Shaping an antibody against primosomal replication protein N

The surface this antibody covers on primosomal replication protein N, from Betaproteobacteria, has two main parts. One is a proline-containing turn with its flanking strands, and the other is a loop bearing lysine, leucine and arginine. All structures and binding effects here are computed, and none has been checked by experiment.

Target sequence: MNHFTLTAILVSKDAIRFTPAGIPVMHCQLEHSGQANEVGVARKIQMSVEAIAIGPIQKDLEQMDLGAQAVFEGFLAPKTLRNQRLVFHITHIQLKN

Starting antibody, heavy and light variable domains: VH: EVKLVESGGGLVQPGGSLKLSCATSGFTFSDYNMYWVRQNSEKRLEWVAFIRSDDEMTFYADIVKGRFTISRDNAKNTLYLQMSRLKSEDTAMYYCTRLKLDGKNPLGGVDYLADWGQGTLVTVSA VL: DIQMTQTTSSLSASLGDRVTISCRASQDLDDYVNWYQQKPDGTVKLLIFYADELESGVPSRFSGSGSGTDYSLTISNLEQEDIATYFCQQLLYVSATFGGGTKLEIL

Here is the predicted structure of the unmutated complex.
Amino acid sequence: MNHFTLTAILVSKDAIRFTPAGIPVMHCQLEHSGQANEVGVARKIQMSVEAIAIGPIQKDLEQMDLGAQAVFEGFLAPKTLRNQRLVFHITHIQLKN
Amino acid sequence: EVKLVESGGGLVQPGGSLKLSCATSGFTFSDYNMYWVRQNSEKRLEWVAFIRSDDEMTFYADIVKGRFTISRDNAKNTLYLQMSRLKSEDTAMYYCTRLKLDGKNPLGGVDYLADWGQGTLVTVSA
Amino acid sequence: DIQMTQTTSSLSASLGDRVTISCRASQDLDDYVNWYQQKPDGTVKLLIFYADELESGVPSRFSGSGSGTDYSLTISNLEQEDIATYFCQQLLYVSATFGGGTKLEIL
């Protein structure tokens, strides 16, 4: 199973682009600031995450304002077959009230 | 055997119109996205227009947007390019090309222009 | 737009030589680069896709390499039929762009 959930702020998003298959693609940057317990020690985590919305979910991402906080669901995959840098593929977005 | 045969090129005055055709055979035309690509007198290759296999989506190079219309007739296995308000810089050899995807990633993984026609020459001169 | 630059517009070599044709992109292409051969009669065919994958029926003396913004086509053991113009192309997005071409001549 490859399924991740991340609460994050949408920091930036690129203009929509289309693949030669005609599929919409939108790249974005997410920022997470939170806390995790590890070996009984609370630690603060602040990180930037490269993310991408491919297909129908791209419309949900396009409708988000920069600075909005949401719960992002998706999976991790290498950037390309030959580049192991991880990208978070967004499959669902739940805005926080 | 895949065949792409362009036709409809010729000599046209500036401001004129021309409609190019590309007759295809040897593959299931309705399964493939198609491009028009042109080569100018300086031998530079430029994409002109793209049309999706289902006829629902088109894209154009900025230099032809608003003047050219790509279309297809999947029942006749034919691709078209309607050109209007032609300019001298539109003088080029126009190629019909078939886009192929790496069958394993339909989200635009590995894509290439697998098949090219022989081209049809469009000359725009006063 | 993504710019594709082939700085060498013409290249002369002898039969049996190894030649390398370079292509530079204005941004990282993640290997979405293809190479095409145009014969003197105008016929165009695909040689290499995805930076280094050899198209079916293309002789193994052709090879592609590179990553990021820098890509190359290499022809080993040059033969007479390799007289042509070679174009690189990005196809990361629907707005495909081509390099200016490199014309190969045999001395």
């Amino acid at each position: 199973m490859n399924h991740f959930t991340l609460t994050a702020i949408l920091v930036s998003k690129d203009a929509i682009r289309f693949t030669p298959a005609g599929i919409p693609v939108m790249h974005c940057q997410l920022e997470h600031s939170g806390q995790a317990n590890e070996v009984g020690v609370a630690r603060k985590i602040q990180m930037s995450v490269e993310a991408i919305a491919i297909g129908p979910i791209q419309k949900d991402l396009e409708q988000m304002d920069l600075g909005a906080q949401a719960v992002f669901e998706g999976f991790l995959a290498p950037k390309t077959l030959r580049n192991q840098r991880l990208v978070f593929h967004i499959t669902h977005i739940q805005l926080k009230n | 055997e895949v065949k792409l045969v362009e036709s409809g090129g010729g000599l046209v005055q500036p401001g004129g119109s021309l409609k190019l055709s590309c007759a295809t055979s040897g593959f299931t035309f309705s399964d493939y996205n198609m491009y028009w690509v042109r080569q100018n007198s300086e031998k530079r290759l430029e994409w002109v227009a793209f049309i999706r296999s289902d006829d629902e989506m088109t894209f154009y190079a900025d230099i032809v947007k608003g003047r050219f219309t790509i279309s297809r007739d999947n029942a006749k296995n034919t691709l078209y390019l309607q050109m209007s308000r032609l300019k001298s810089e539109d003088t080029a050899m126009y190629y019909c090309t078939r886009l192929k995807l790496d069958g394993k990633n339909p989200l635009g993984g590995v894509d290439y222009l697998a098949d090219w026609g022989q081209g049809t020459l469009v000359t725009v001169s006063a | 737009d993504i710019q594709m630059t082939q700085t060498t517009s013409s290249l002369s070599a002898s039969l049996g030589d190894r030649v390398t044709i370079s292509c530079r992109a204005s941004q990282d292409l993640d290997d979405y680069v293809n190479w095409y051969q145009q014969k003197p009669d105008g016929t165009v065919k695909l040689l290499i896709f995805y930076a280094d994958e050899l198209e079916s029926g293309v002789p193994s003396r052709f090879s592609g390499s590179g990553s990021g913004t820098d890509y190359s086509l290499t022809i080993s053991n040059l033969e007479q039929e390799d007289i042509a113009t070679y174009f690189c192309q990005q196809l990361l997005y629907v707005s495909a762009t081509f390099g200016g071409g490199t014309k190969l001549e045999i001395l």

Positions run sequentially along each chain, not by an antibody numbering scheme. Antibody residues are labelled heavy or light, and other residues belong to the target. At the start, both chains surround target P20, while light D31, D52 and E53 form salt bridges with target R82. Each trial is compared with the baseline, the best design so far.

1. Two heavy edits, M to R at position 57 and D to N at position 111, are predicted to stabilize the complex greatly. Heavy 57 trades contact with target G22 for packing on F18, while heavy 111 stays against P20. Removing a charge beside the nonpolar proline may help, as may arginine's reach, but their effects cannot be separated. Both edits enter the baseline.

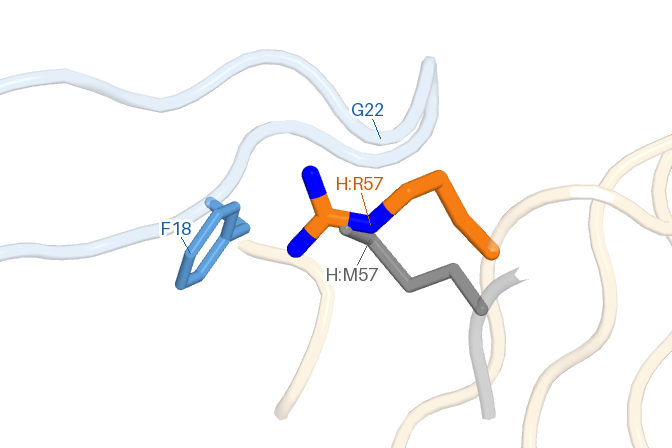
Heavy M to R at position 57 with target F18 and G22, showing the old side chain in gray, the new in orange and the target in blue. Each close-up shows one of several predicted models, with close polar atoms joined by dashes; some don't hold up in repeat predictions, and the text doesn't count them.

2. The light chain takes D to A at position 30, Y to H at position 32 and Y to S at position 93. Predicted affinity decreases sharply. Light 30 loses its salt bridge to target K79 and hydrogen bond to N83, and light 32 leaves T80. Serine seems too short to replace light Y93, which lay against R17 and F18 and hydrogen bonded to H27. New contacts from light D28 and L92 do not compensate.

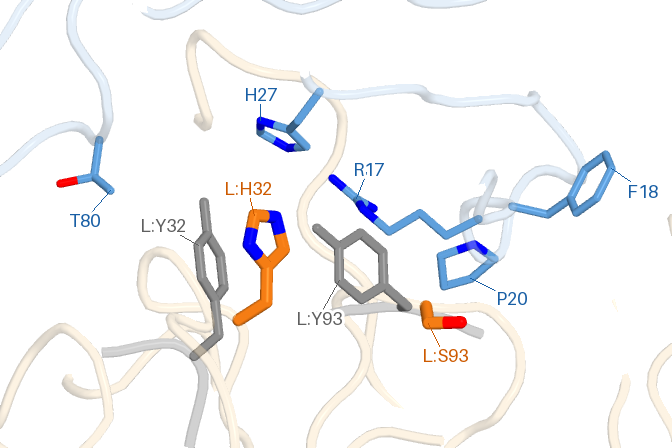
Light Y to S at position 93 and Y to H at position 32, with target R17, F18, P20, H27 and T80.

3. Heavy Y to F at position 35, heavy L to E at position 99 and light Y to Q at position 93 underperform badly in silico. No reliable binding arrangement emerges, so the new contacts are unknown. Plausible costs are a charge where heavy L99 met target P20 and the loss of the light Y93 ring.

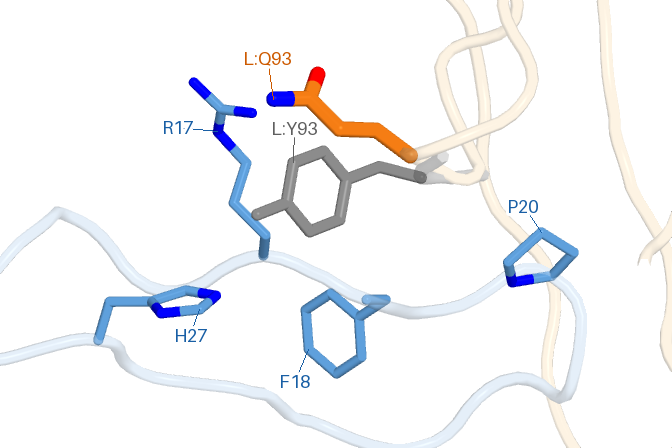
Light Y to Q at position 93, overlaid on the earlier design's pose, with target R17, F18, P20 and H27.

4. With heavy V to I at position 110 and light L to I at position 29, predicted affinity is essentially unchanged. Heavy 110 only grazes target L81 with either side chain, and light 29 makes no lasting target contact. Neither edit is kept.

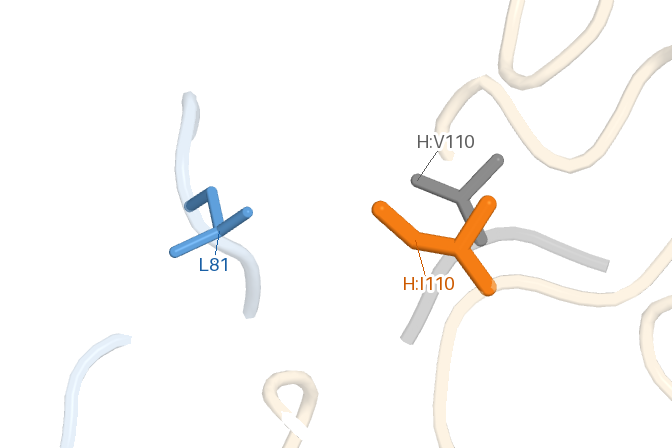
Heavy V to I at position 110, with target L81.

5. Heavy G to T at position 108, light L to I at position 29 and light E to I at position 53 outperform the baseline in silico. The threonine rests on target L81, which glycine did not reach, and light V94 gains packing on P20. Light 29 still has no stable contact. Light 53 gives up its salt bridge to R82, perhaps affordable because light D31 and D52 already serve that arginine. All three edits carry forward.

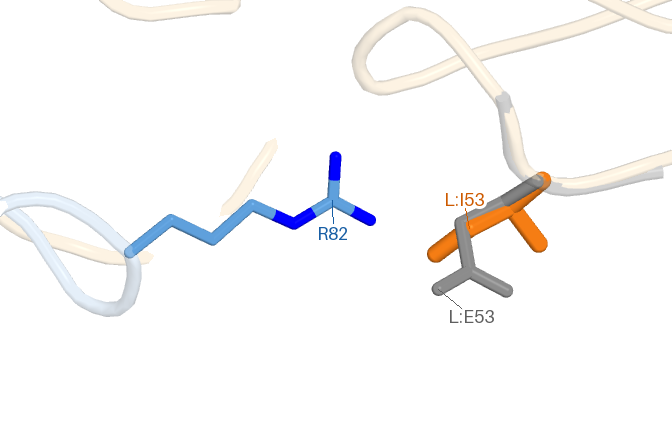
Light E to I at position 53, with target R82.

6. Heavy R to G at position 52, heavy R to H at position 57 and light A to G at position 51 are predicted to destabilize the complex severely. In the baseline, these arginines hydrogen bond to the backbone of target A21 and G22, respectively. Their shorter replacements lose those bonds, probably loosening the hold on the turn. Light 51 also loses its faint contact with R82.

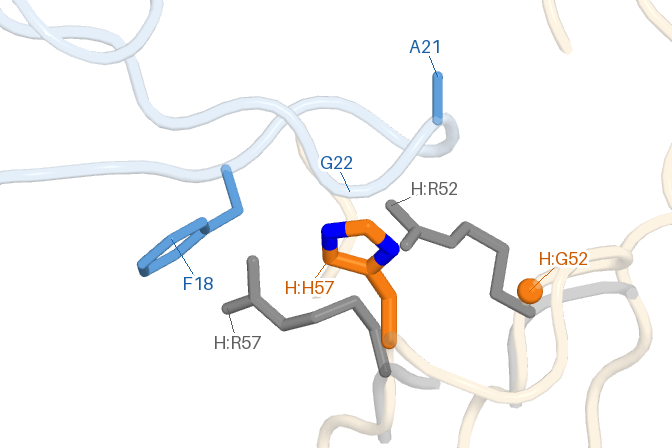
Heavy R to H at position 57 and R to G at position 52, with target F18, A21 and G22.

7. After heavy N to H at position 33 and heavy L to V at position 107, predicted affinity decreases. Heavy N33 hydrogen bonded to the backbone of target P20, whereas histidine merely brushes P20 and A21. The shorter valine keeps I54 but loses I23. Either loss could contribute.

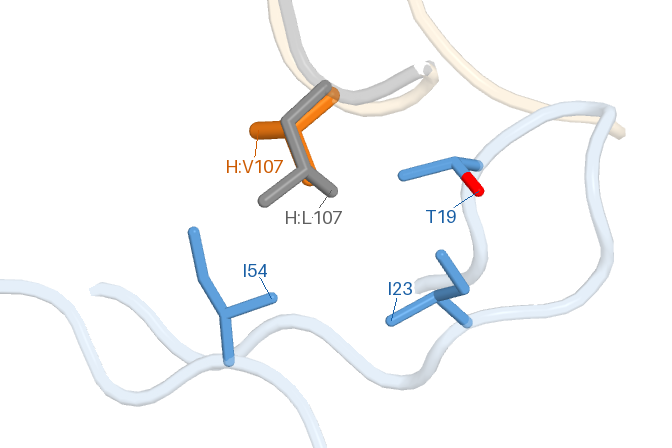
Heavy L to V at position 107, with target T19, I23 and I54.

8. Combining heavy Y to F at position 35, heavy F to I at position 50 and light Y to R at position 93 gives a steep decrease in predicted affinity. The model finds no dependable pose. The edits remove aromatic rings that lay on target P20, R17 and F18, and may bring a positive charge near R17. Heavy 35 only skimmed P20, but its edit also appears in trial 3 and remains a suspect.

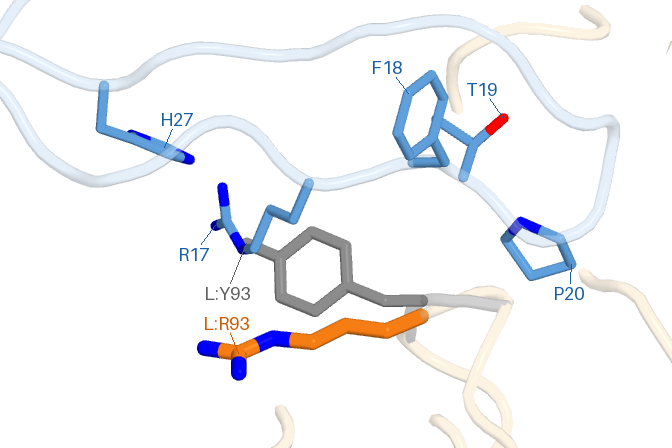
Light Y to R at position 93, with target R17, F18, T19, P20 and H27.

9. Heavy F to W at position 50, heavy L to I at position 107 and light D to Q at position 52 perform about as well as the baseline in silico. Tryptophan spreads across target P20, A21 and G22 and hydrogen bonds to the P20 backbone. However, heavy R57 loses its bond to G22, heavy 107 leaves I23, and light 52 swaps its R82 salt bridge for a hydrogen bond and packing. Gains and losses may cancel, and the baseline stays.

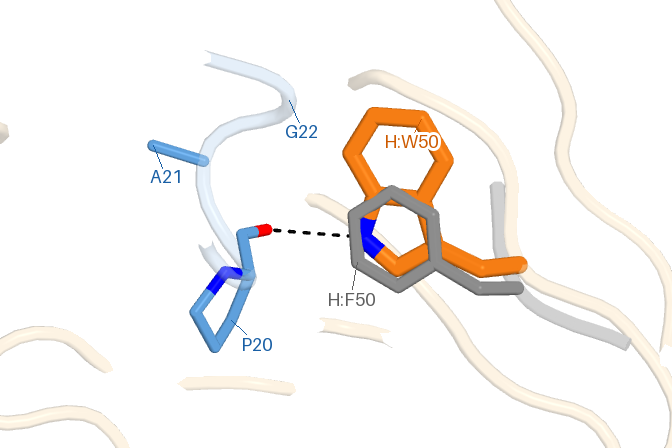
Heavy F to W at position 50, with target P20, A21 and G22.

10. Three light edits, D to Y at position 30, D to W at position 31 and D to E at position 52, are predicted to destabilize the complex substantially. The new rings still touch the target loop, but light 30 loses its salt bridge to K79 and bond to N83, and light 31 loses its salt bridge to R82. Light 52 keeps its own. Aromatic bulk appears a poor substitute for negative charge on this basic patch.

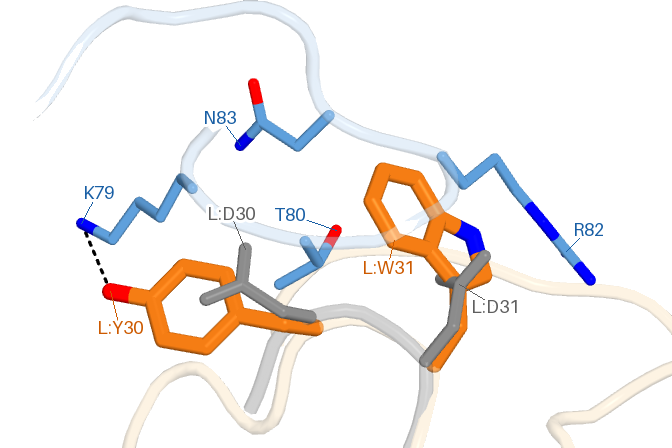
Light D to Y at position 30 and D to W at position 31, with target K79, T80, R82 and N83.

11. Light D to G at position 52 and light V to F at position 94 underperform by a wide margin in silico, and the binding geometry becomes uncertain. Glycine cannot supply the salt bridge to target R82. Phenylalanine may crowd the spot where light V94 nestled against F18 and P20 and paired its backbone with that of F18.

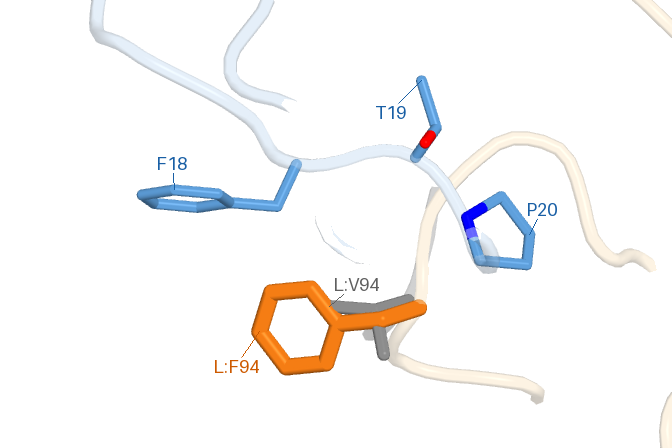
Light V to F at position 94, with target F18, T19 and P20.

12. For heavy L to I at position 101, heavy V to I at position 110 and light D to E at position 30, predicted affinity increases. Heavy 101 now presses on target P20 and A21, and heavy 110 on L81, while glutamate preserves aspartate's contacts with K79, T80 and N83. The added nonpolar contact plausibly outweighs losing the heavy R57 bond to G22 and light V94 packing on P20. The same heavy 110 edit was part of neutral trial 4, so its surroundings may matter. This becomes the baseline.

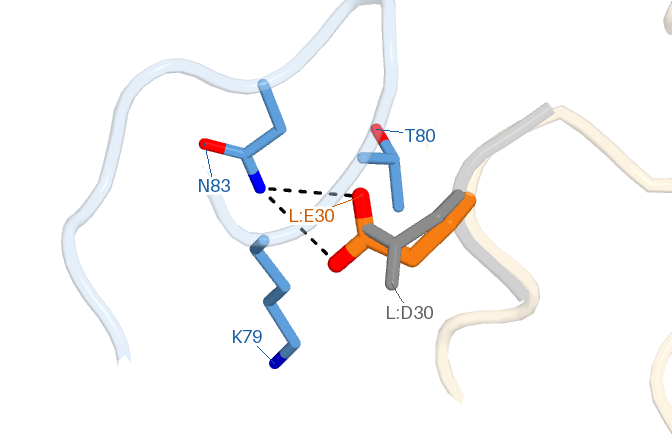
Light D to E at position 30, with target K79, T80 and N83.

13. Heavy D to G at position 55, heavy L to V at position 107 and light D to E at position 31 are predicted to destabilize the complex. Despite keeping its charge, light 31 loses the salt bridge to target R82, suggesting that length matters here. Light E30 also loses its bond to N83. Heavy 55 stays off the target, and heavy 107 adds contact with I23.

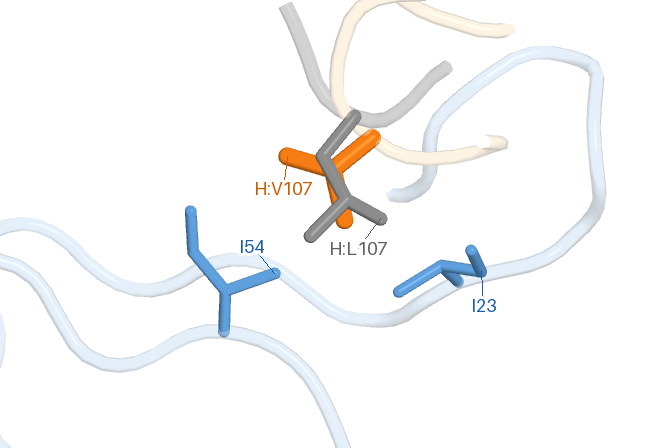
Heavy L to V at position 107, with target I23 and I54.

14. On the current baseline, heavy N to H at position 33 and heavy L to V at position 107 produce a large decrease in predicted affinity. Valine retains contact with target I54, but histidine again loses the P20 backbone bond, making it the likelier cause. Farther away, light E30 loses its bonds to K79 and N83, although light D28 picks up K79.

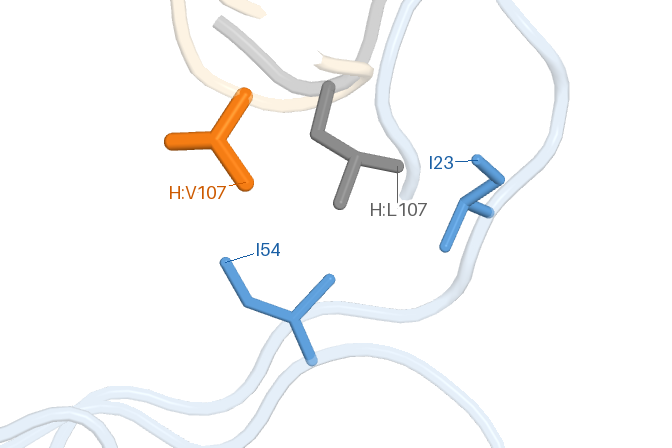
Heavy L to V at position 107, with target I23 and I54.

15. Heavy F to L at position 59 and light D to E at position 52 strongly underperform in silico. Leucine still lies on target F18, and glutamate still pairs with R82. Light E30 loses its bond to N83 and light Y50 its backbone bond to R82, but other contacts appear, leaving the size of the drop largely unexplained.

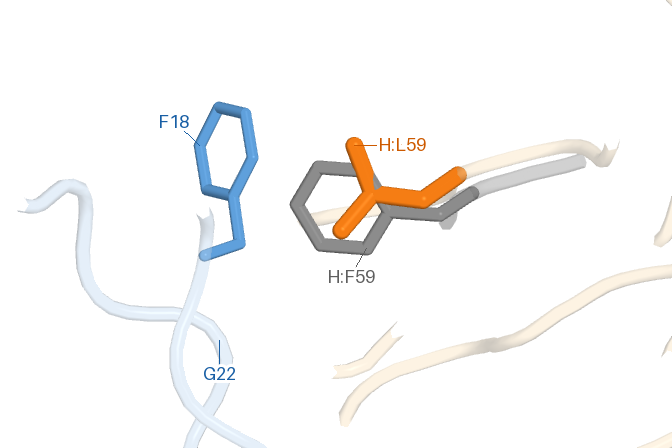
Heavy F to L at position 59, with target F18 and G22.

The best design is that of trial 12, which also carries the edits from trials 1 and 5. It far outperforms the start in silico, with moderate confidence in its modelled interface.

Final antibody: VH: EVKLVESGGGLVQPGGSLKLSCATSGFTFSDYNMYWVRQNSEKRLEWVAFIRSDDERTFYADIVKGRFTISRDNAKNTLYLQMSRLKSEDTAMYYCTRLKIDGKNPLTGINYLADWGQGTLVTVSA VL: DIQMTQTTSSLSASLGDRVTISCRASQDIEDYVNWYQQKPDGTVKLLIFYADILESGVPSRFSGSGSGTDYSLTISNLEQEDIATYFCQQLLYVSATFGGGTKLEIL

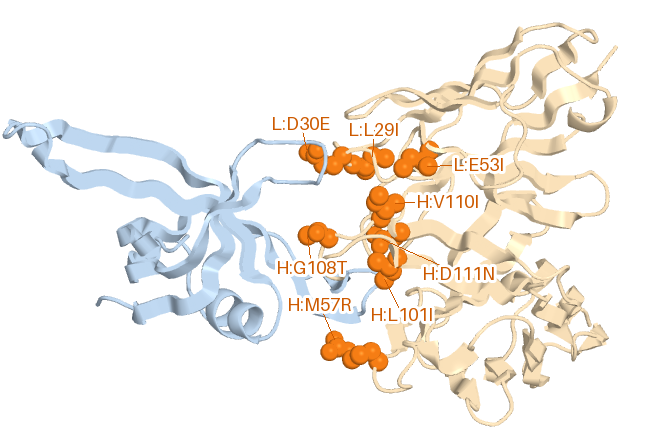
The final complex, with the target in pale blue, the antibody in pale orange and side chains that differ from the start as orange spheres.

Because edits came in groups, the preferences at single positions remain inferences. Around target P20, the predictions favor an uncharged pocket: an aromatic at heavy 50, aliphatic residues at heavy 99, heavy 101 and light 91, and asparagines at heavy 33 and 111. Heavy R52 appears worth keeping for its reach to the turn's backbone. Along target R17 and F18, they favor light Y93, heavy F59 and a compact light V94. Target I54 suits heavy L107, and L81 suits light Y50 and heavy I110.

For target K79 and R82, the predictions favor an acid at light 30 and aspartates at light 31 and 52, while light 53 can do without one. They argue against placing charge in the proline pocket, replacing light Y93, swapping the acids at light 30 and 31 for rings, or assuming that glutamate can always stand in for aspartate.